An AAA+ ATPase domain-containing protein from Methylobacterium posed a problem of mixed chemistry. Its largely helical binding site set leucine and alanine side chains among numerous arginines, so a partner had to bury a nonpolar surface while accommodating the positive charge around it. All structures and binding effects described here were predicted by computation, and none was measured.

Target sequence: MVVPAVQETGTDRGKGVTRGYEHIIGKPLPLTPVPDLAAVRAALLFEFPYARGTVDRLLADLVGRTHATLRPTLLVGPPGAGKSRLGTRLAHHLGLVLWRVDATRDSGASIGGLDRRWATSEPAHAVMAVARAGCANPLMLVDELEKAATRTDNGRLWNALLPMLEPETARTYQDPAFQVEVDLSHVSWLATCNSVKGLPGPLLDRLRILEMSAPSAVHLEALLAPILAQIAADRGLDPAFLPALDGDAVSLIRRGWRGGSIRRLTRLIEALVTARETLVTRQ

Starting design, a 65-residue minibinder: MSERYLRRLRRLFRDDDDEDRQALLELLARQFREILEDDDDLDPDDAEELFEYFRDLLIFFLRRR

Folding the sequences together gives this model.
Amino acid sequence: MVVPAVQETGTDRGKGVTRGYEHIIGKPLPLTPVPDLAAVRAALLFEFPYARGTVDRLLADLVGRTHATLRPTLLVGPPGAGKSRLGTRLAHHLGLVLWRVDATRDSGASIGGLDRRWATSEPAHAVMAVARAGCANPLMLVDELEKAATRTDNGRLWNALLPMLEPETARTYQDPAFQVEVDLSHVSWLATCNSVKGLPGPLLDRLRILEMSAPSAVHLEALLAPILAQIAADRGLDPAFLPALDGDAVSLIRRGWRGGSIRRLTRLIEALVTARETLVTRQ
Amino acid sequence: MSERYLRRLRRLFRDDDDEDRQALLELLARQFREILEDDDDLDPDDAEELFEYFRDLLIFFLRRR
């Protein structure tokens, strides 16, 4: 049970606060079980051949568990290393609903919820993720956590996270919209940053810090198939409809990308695929 | 910054009056602009390497060898 019974008052703000949450209020919720971890590992290493150590450390946390709940984790690495993508793909392969929060946006300030008395009242984002998932163990992804340090109101993001990252306090989190204690102890947290510089010590103390390096030039050929599969999926295509790149195309890409940003590599490959398709459609 | 690179790219192919080739040029120029505008950490050397990639990509497909 994540949300216990909520008593509605006669006030306009209290009335309707539970709208859209009826399916989780006062009810035991399932927990997504740990799937076949060997299959998850194989899929992640196909997509991230340069990040074996990071993948293995993420998945080690699930060994021997019945339900898919990760320790709070911070991925640290250079821009373009694929940190956010790894979080997205991890959730996908584990069968977890993903809730994404960008620390650079205004919505990060409301991650802990907004009080019932406000016209824009909302429960904590983790409660919204539970409602979307219909289970107690969604994955929360907080992107670019360190960029909250340069905003005047972003100390509120970090302070809102602290009670949700400790099991004892997460189990009894006081939701400002529902005004009851909610059990968020099964919610997993994954954050990303380029550097831990400027992050407060209490926050870092609650996070398992894992490094994720960017790919180097030697990973180019291993990345072609997973990136083409991603492009096909993004276009709603069967991967068989995007032919492999020939040697001349690979040589072009190798000259334009010598490692670093996988996001940039993806865009270079996408440009080549677009050019190839444009010529075919002339037929 | 992006307008300088896009003008250079278009200048290289300005005398090509083939309608399909101009359509490909504009499509790839749009993708190039998106990279230039989306990457806050892109330095001038990286932008030049990207320009050379898009130039070579256009040459590769427009020559149709």

The binder met the target mainly through its second and third helices. Each variant was built on the current lead, initially this starting design, and compared with it.

## Variant 1: positions 20 and 31

Replacing aspartate 20 with glutamate and glutamine 31 with arginine left the design about level in silico. On the binder's second helix, Glu20 still touched target Arg282 but lost the salt bridge. Arg31 stayed against target Ala271 while giving up a hydrogen bond to Thr274. Neither polar interaction seemed essential.

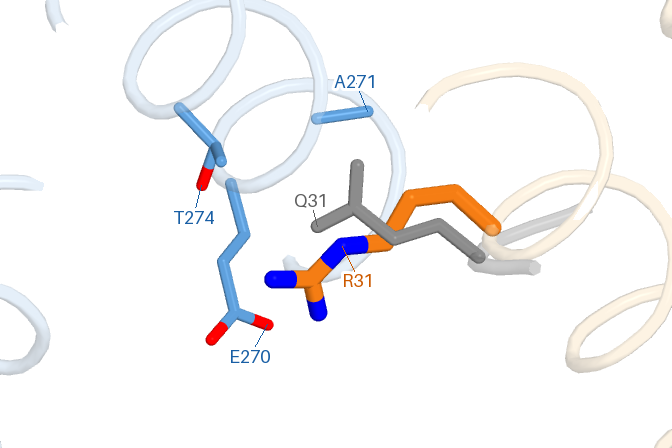
Glutamine 31 to arginine near target Ala271 and Thr274, with the old side chain gray, the new one orange and target residues blue. Each close-up shows one of several predicted models, with close polar atoms joined by dashes; the discussion ignores those that don't recur across predictions.

## Variant 2: position 31

Glutamine 31 to histidine made little difference by the score. The ring preserved contact with target Ala271 and Thr274 without the hydrogen bond, again suggesting that this bond contributed little.

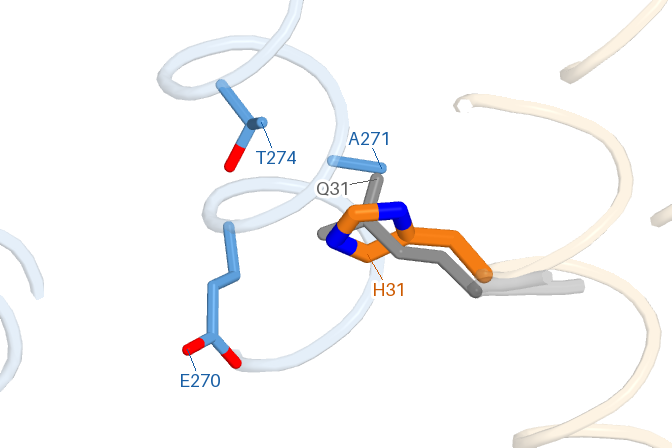
Glutamine 31 to histidine beside target Ala271 and Thr274.

## Variant 3: positions 31 and 38

Together, glutamine 31 to threonine and aspartate 38 to serine underperformed badly in silico. Thr31 only grazed the target, and Ser38 offered target Arg267 a hydrogen bond in place of a salt bridge. Binder Asp46 also lost its salt bridge to Arg264. Weaker charge pairing was a plausible cause, though neither replacement was tested alone.

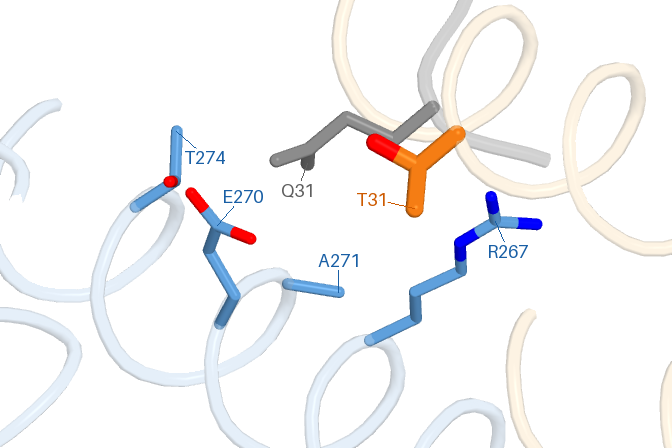
Glutamine 31 to threonine near target Arg267, Ala271 and Thr274.

## Variant 4: position 38

Aspartate 38 to glutamate was predicted to leave the complex about as stable. The longer acid retained the salt bridge to target Arg267, so charge apparently mattered more than exact reach.

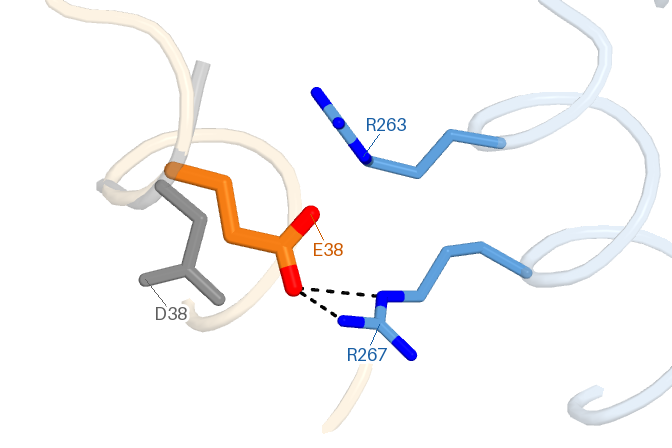
Aspartate 38 to glutamate with target Arg263 and Arg267.

## Variant 5: positions 42 and 53

Leucine 42 to tyrosine with tyrosine 53 to glutamate was far inferior by the score, and no reliable binding arrangement emerged. Leu42, in a loop, had scarcely reached the target. Tyr53, on the third helix, had nestled among target Leu252, Ile253, Gly256 and Leu268. Burying a carboxylate there would be costly, making it the likelier cause, although the pair could not be separated.

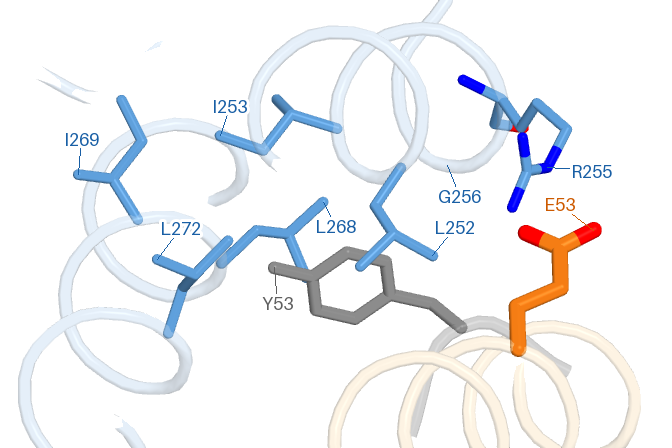
Tyrosine 53 to glutamate, overlaid on the earlier design's pose, near target Leu252, Ile253 and Leu268.

## Variant 6: position 31

With glutamine 31 to alanine, performance in silico was essentially unchanged. The methyl group merely brushed target Ala271 and left Thr274 behind. Most of the glutamine side chain thus appeared dispensable.

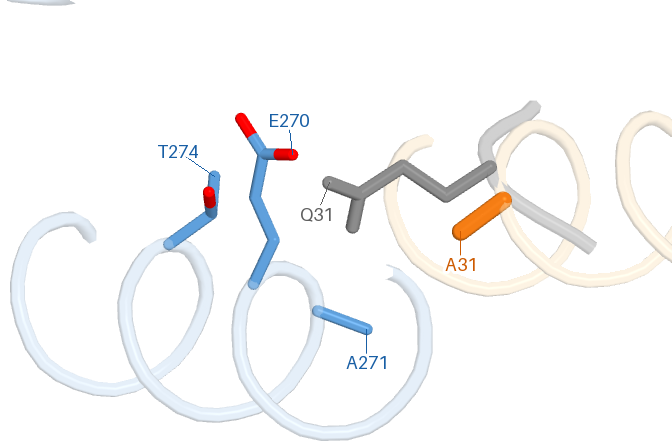
Glutamine 31 to alanine near target Ala271 and Thr274.

## Variant 7: position 24

Leucine 24 to tyrosine was predicted to destabilize the complex greatly. The ring touched target Ala275 and Thr278, just as leucine had, but farther along the second helix Glu34 and Asp38 lost some contact with target Arg267. Extra bulk may have shifted the helix, though these contacts hardly explained so large a penalty.

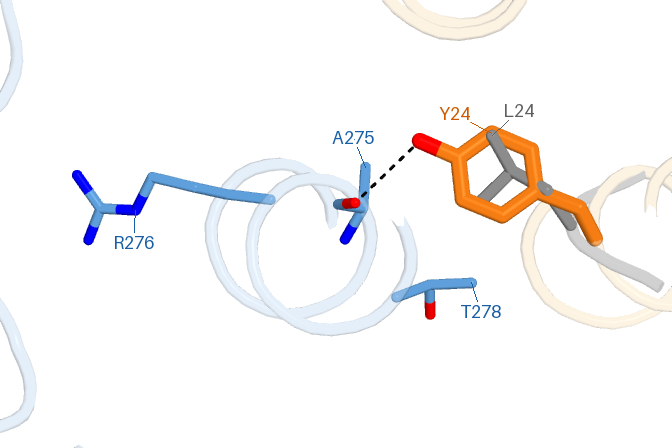
Leucine 24 to tyrosine beside target Ala275 and Thr278.

## Variant 8: positions 20 and 57

The combination of aspartate 20 to asparagine and leucine 57 to histidine severely underperformed in silico and could not be placed confidently on the target. Asparagine removed the charge that had paired with target Arg282, while histidine brought a polar ring where the third helix had met Ala271 and Leu272. Since variant 1 tolerated losing that salt bridge, suspicion fell mainly on His57.

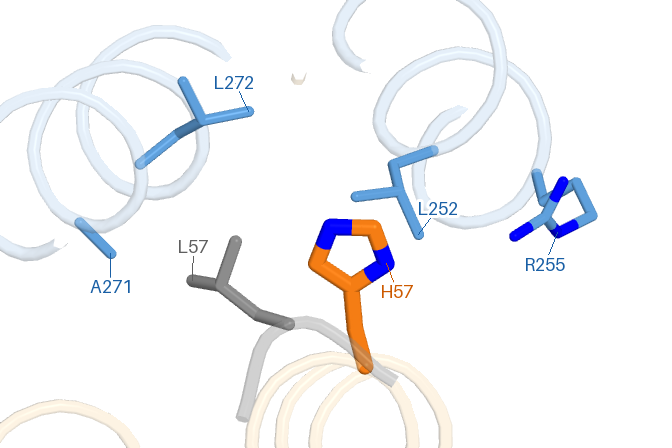
Leucine 57 to histidine, overlaid on the earlier design's pose, near target Ala271 and Leu272.

## Variant 9: positions 38 and 61

Aspartate 38 to serine plus phenylalanine 61 to serine was inferior by the score. Ser38 again reduced the salt bridge with target Arg267 to a hydrogen bond. Phe61, late in the third helix, had covered target Leu272, Ala275, Arg276 and Leu279, a patch that serine hardly reached. Either loss could have contributed.

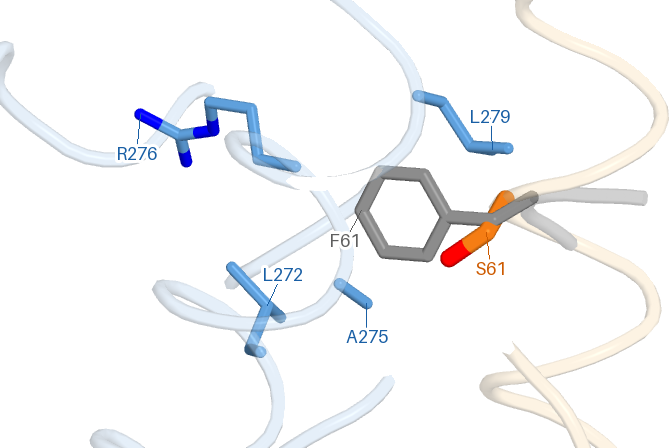
Phenylalanine 61 to serine facing target Leu272, Ala275, Arg276 and Leu279.

## Variant 10: position 53

Tyrosine 53 to phenylalanine was predicted to destabilize the complex. The ring still lay against target Leu252, Ile253 and Leu268, but contact with Gly256 and the hydrogen bond to the Leu268 backbone disappeared. The hydroxyl probably anchored the ring by satisfying a backbone polar group in nonpolar surroundings.

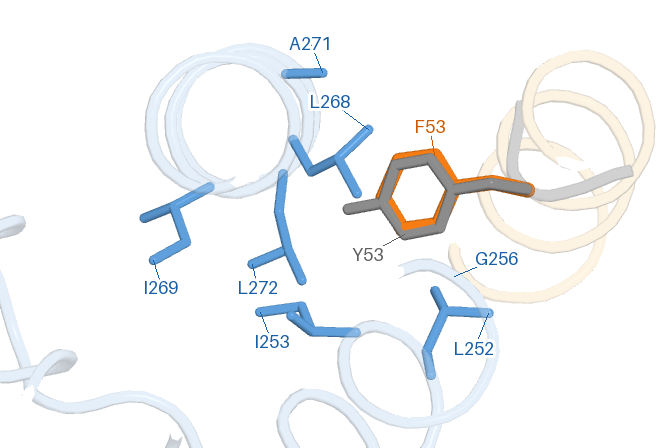
Tyrosine 53 to phenylalanine among target Leu252, Ile253, Gly256 and Leu268.

## Variant 11: positions 35 and 61

Isoleucine 35 to tyrosine with phenylalanine 61 to tryptophan underperformed in silico. Tyr35, on the second helix, added a hydrogen bond to the backbone of target Arg267, and Trp61 kept the partners of phenylalanine. However, binder Leu28 lost target Ala271, and Asp46 lost its salt bridge to Arg264. One or both larger rings may have disturbed the fit.

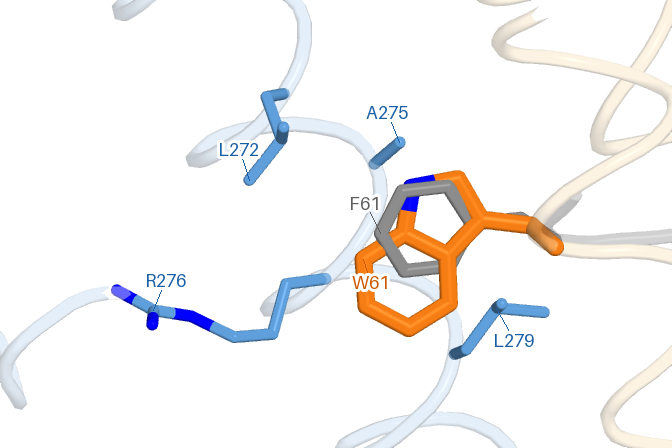
Phenylalanine 61 to tryptophan against target Leu272, Ala275, Arg276 and Leu279.

## Variant 12: position 61

By the score, phenylalanine 61 to glutamine was inferior. Glutamine reached target Ala275 and Arg276 but neither Leu272 nor Leu279. Its polar amide was presumably a poor cover for those leucines.

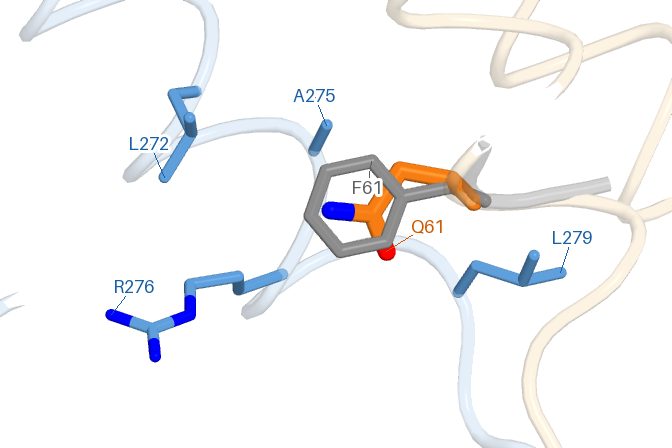
Phenylalanine 61 to glutamine near target Leu272, Ala275, Arg276 and Leu279.

## Variant 13: position 53

A large destabilization was predicted for tyrosine 53 to valine, with no dependable pose. Although nonpolar, valine was probably too short to fill the space between target Leu252, Ile253 and Leu268, and it lacked the hydroxyl as well.

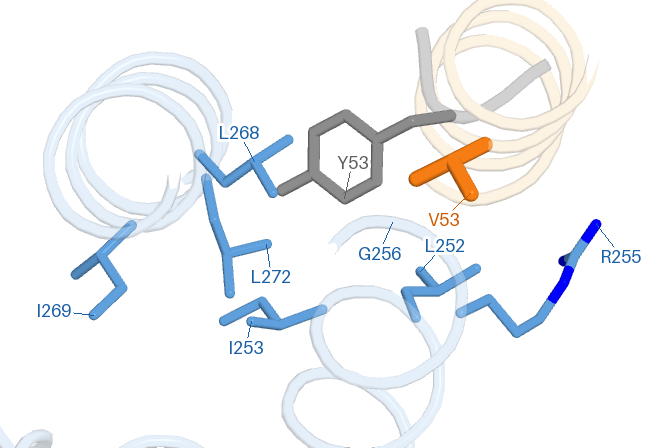
Tyrosine 53 to valine, overlaid on the earlier design's pose, near target Leu252, Ile253 and Leu268.

## Variant 14: position 41

Aspartate 41 to glutamate performed much like the current lead in silico. The longer loop side chain made fuller contact with target Pro79, but this peripheral touch seemed to add little. The starting design still held the lead.

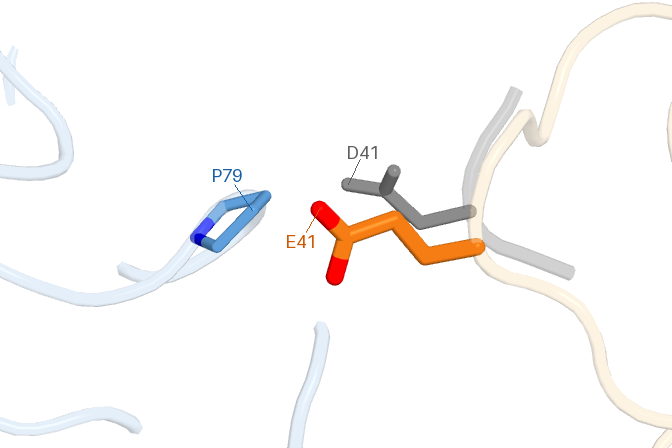
Aspartate 41 to glutamate beside target Pro79.

## Variant 15: positions 31 and 49

Glutamine 31 to arginine with glutamate 49 to arginine was superior by the score and became the current lead. Arg31 touched target Ala271, lost the bond to Thr274 and approached the like-charged Arg235. On the third helix, Arg49 exchanged a salt bridge with target Arg258 for packing along Arg255, Gly256 and Arg258, while binder Leu50 gained contact with Leu268.

The added packing may have outweighed the repulsion. Because Arg31 had appeared in neutral variant 1, Arg49 was the likelier contributor, but it was never tested alone.

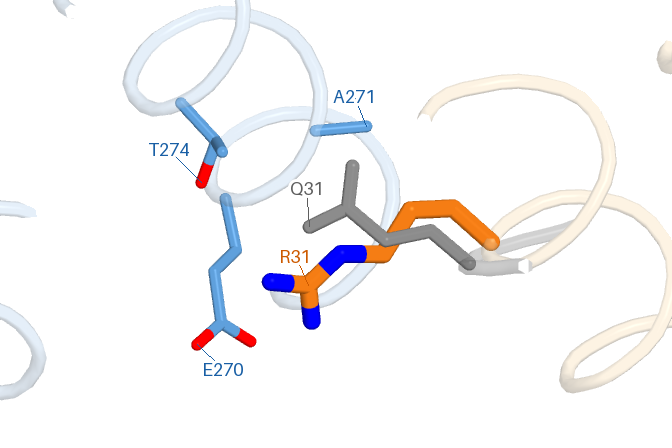
Glutamine 31 to arginine near target Glu270, Ala271 and Thr274.

## Variant 16: position 61

Phenylalanine 61 to leucine, added to the new arginines, was predicted to stabilize the complex and was carried forward. Leucine gave up target Leu272 but retained Ala275, Arg276 and Leu279. Binder Leu24 now reached Leu279 and Leu27 reached Ala275, while Arg31 no longer lay close to Arg235. A smaller side chain that remained hydrophobic, unlike serine or glutamine, may have let the second helix settle closer.

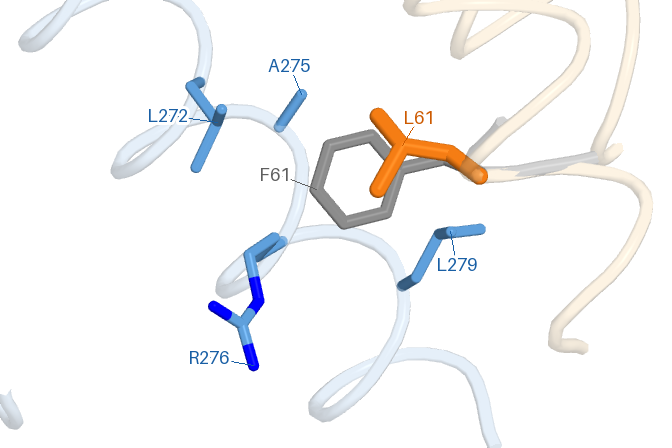
Phenylalanine 61 to leucine against target Leu272, Ala275, Arg276 and Leu279.

## The resulting design

The best design combined glutamine 31 to arginine, glutamate 49 to arginine and phenylalanine 61 to leucine. It far outperformed the starting design in silico, with a confidently modelled interface.

Final sequence: MSERYLRRLRRLFRDDDDEDRQALLELLARRFREILEDDDDLDPDDAERLFEYFRDLLIFLLRRR

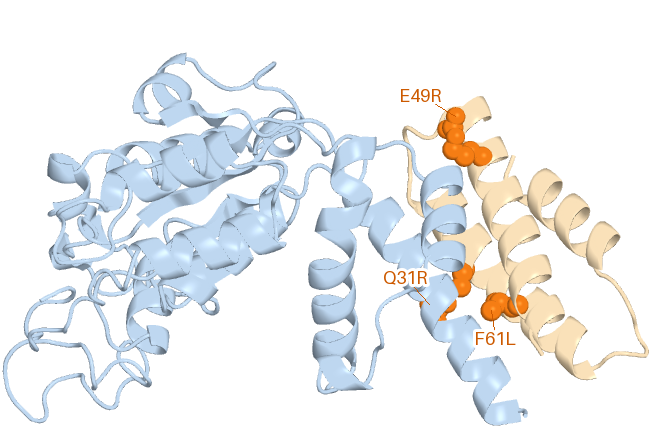
The whole final complex, with the target pale blue, the binder pale orange and side chains differing from the start as orange spheres.

The predictions favored a hydrophobic center on the binder. Tyr53 supplied both a ring against target Leu252, Ile253 and Leu268 and a hydroxyl for the Leu268 backbone. Leucine suited positions 24 and 61 near target Ala275 and Leu279, and probably position 57 against Leu272.

Around this center, the models retained acids at binder positions 38, 39 and 46, facing target Arg263, Arg264 and Arg267. Positions 31 and 41 appeared permissive, and the favored arginine at 49 suggested that packing could sometimes outweigh charge pairing. The predictions argued against shrinking Tyr53 or removing its hydroxyl, placing tyrosine at 24, and making 61 polar. Less certainly, they disfavored histidine at 57 and loss of the acid at 38.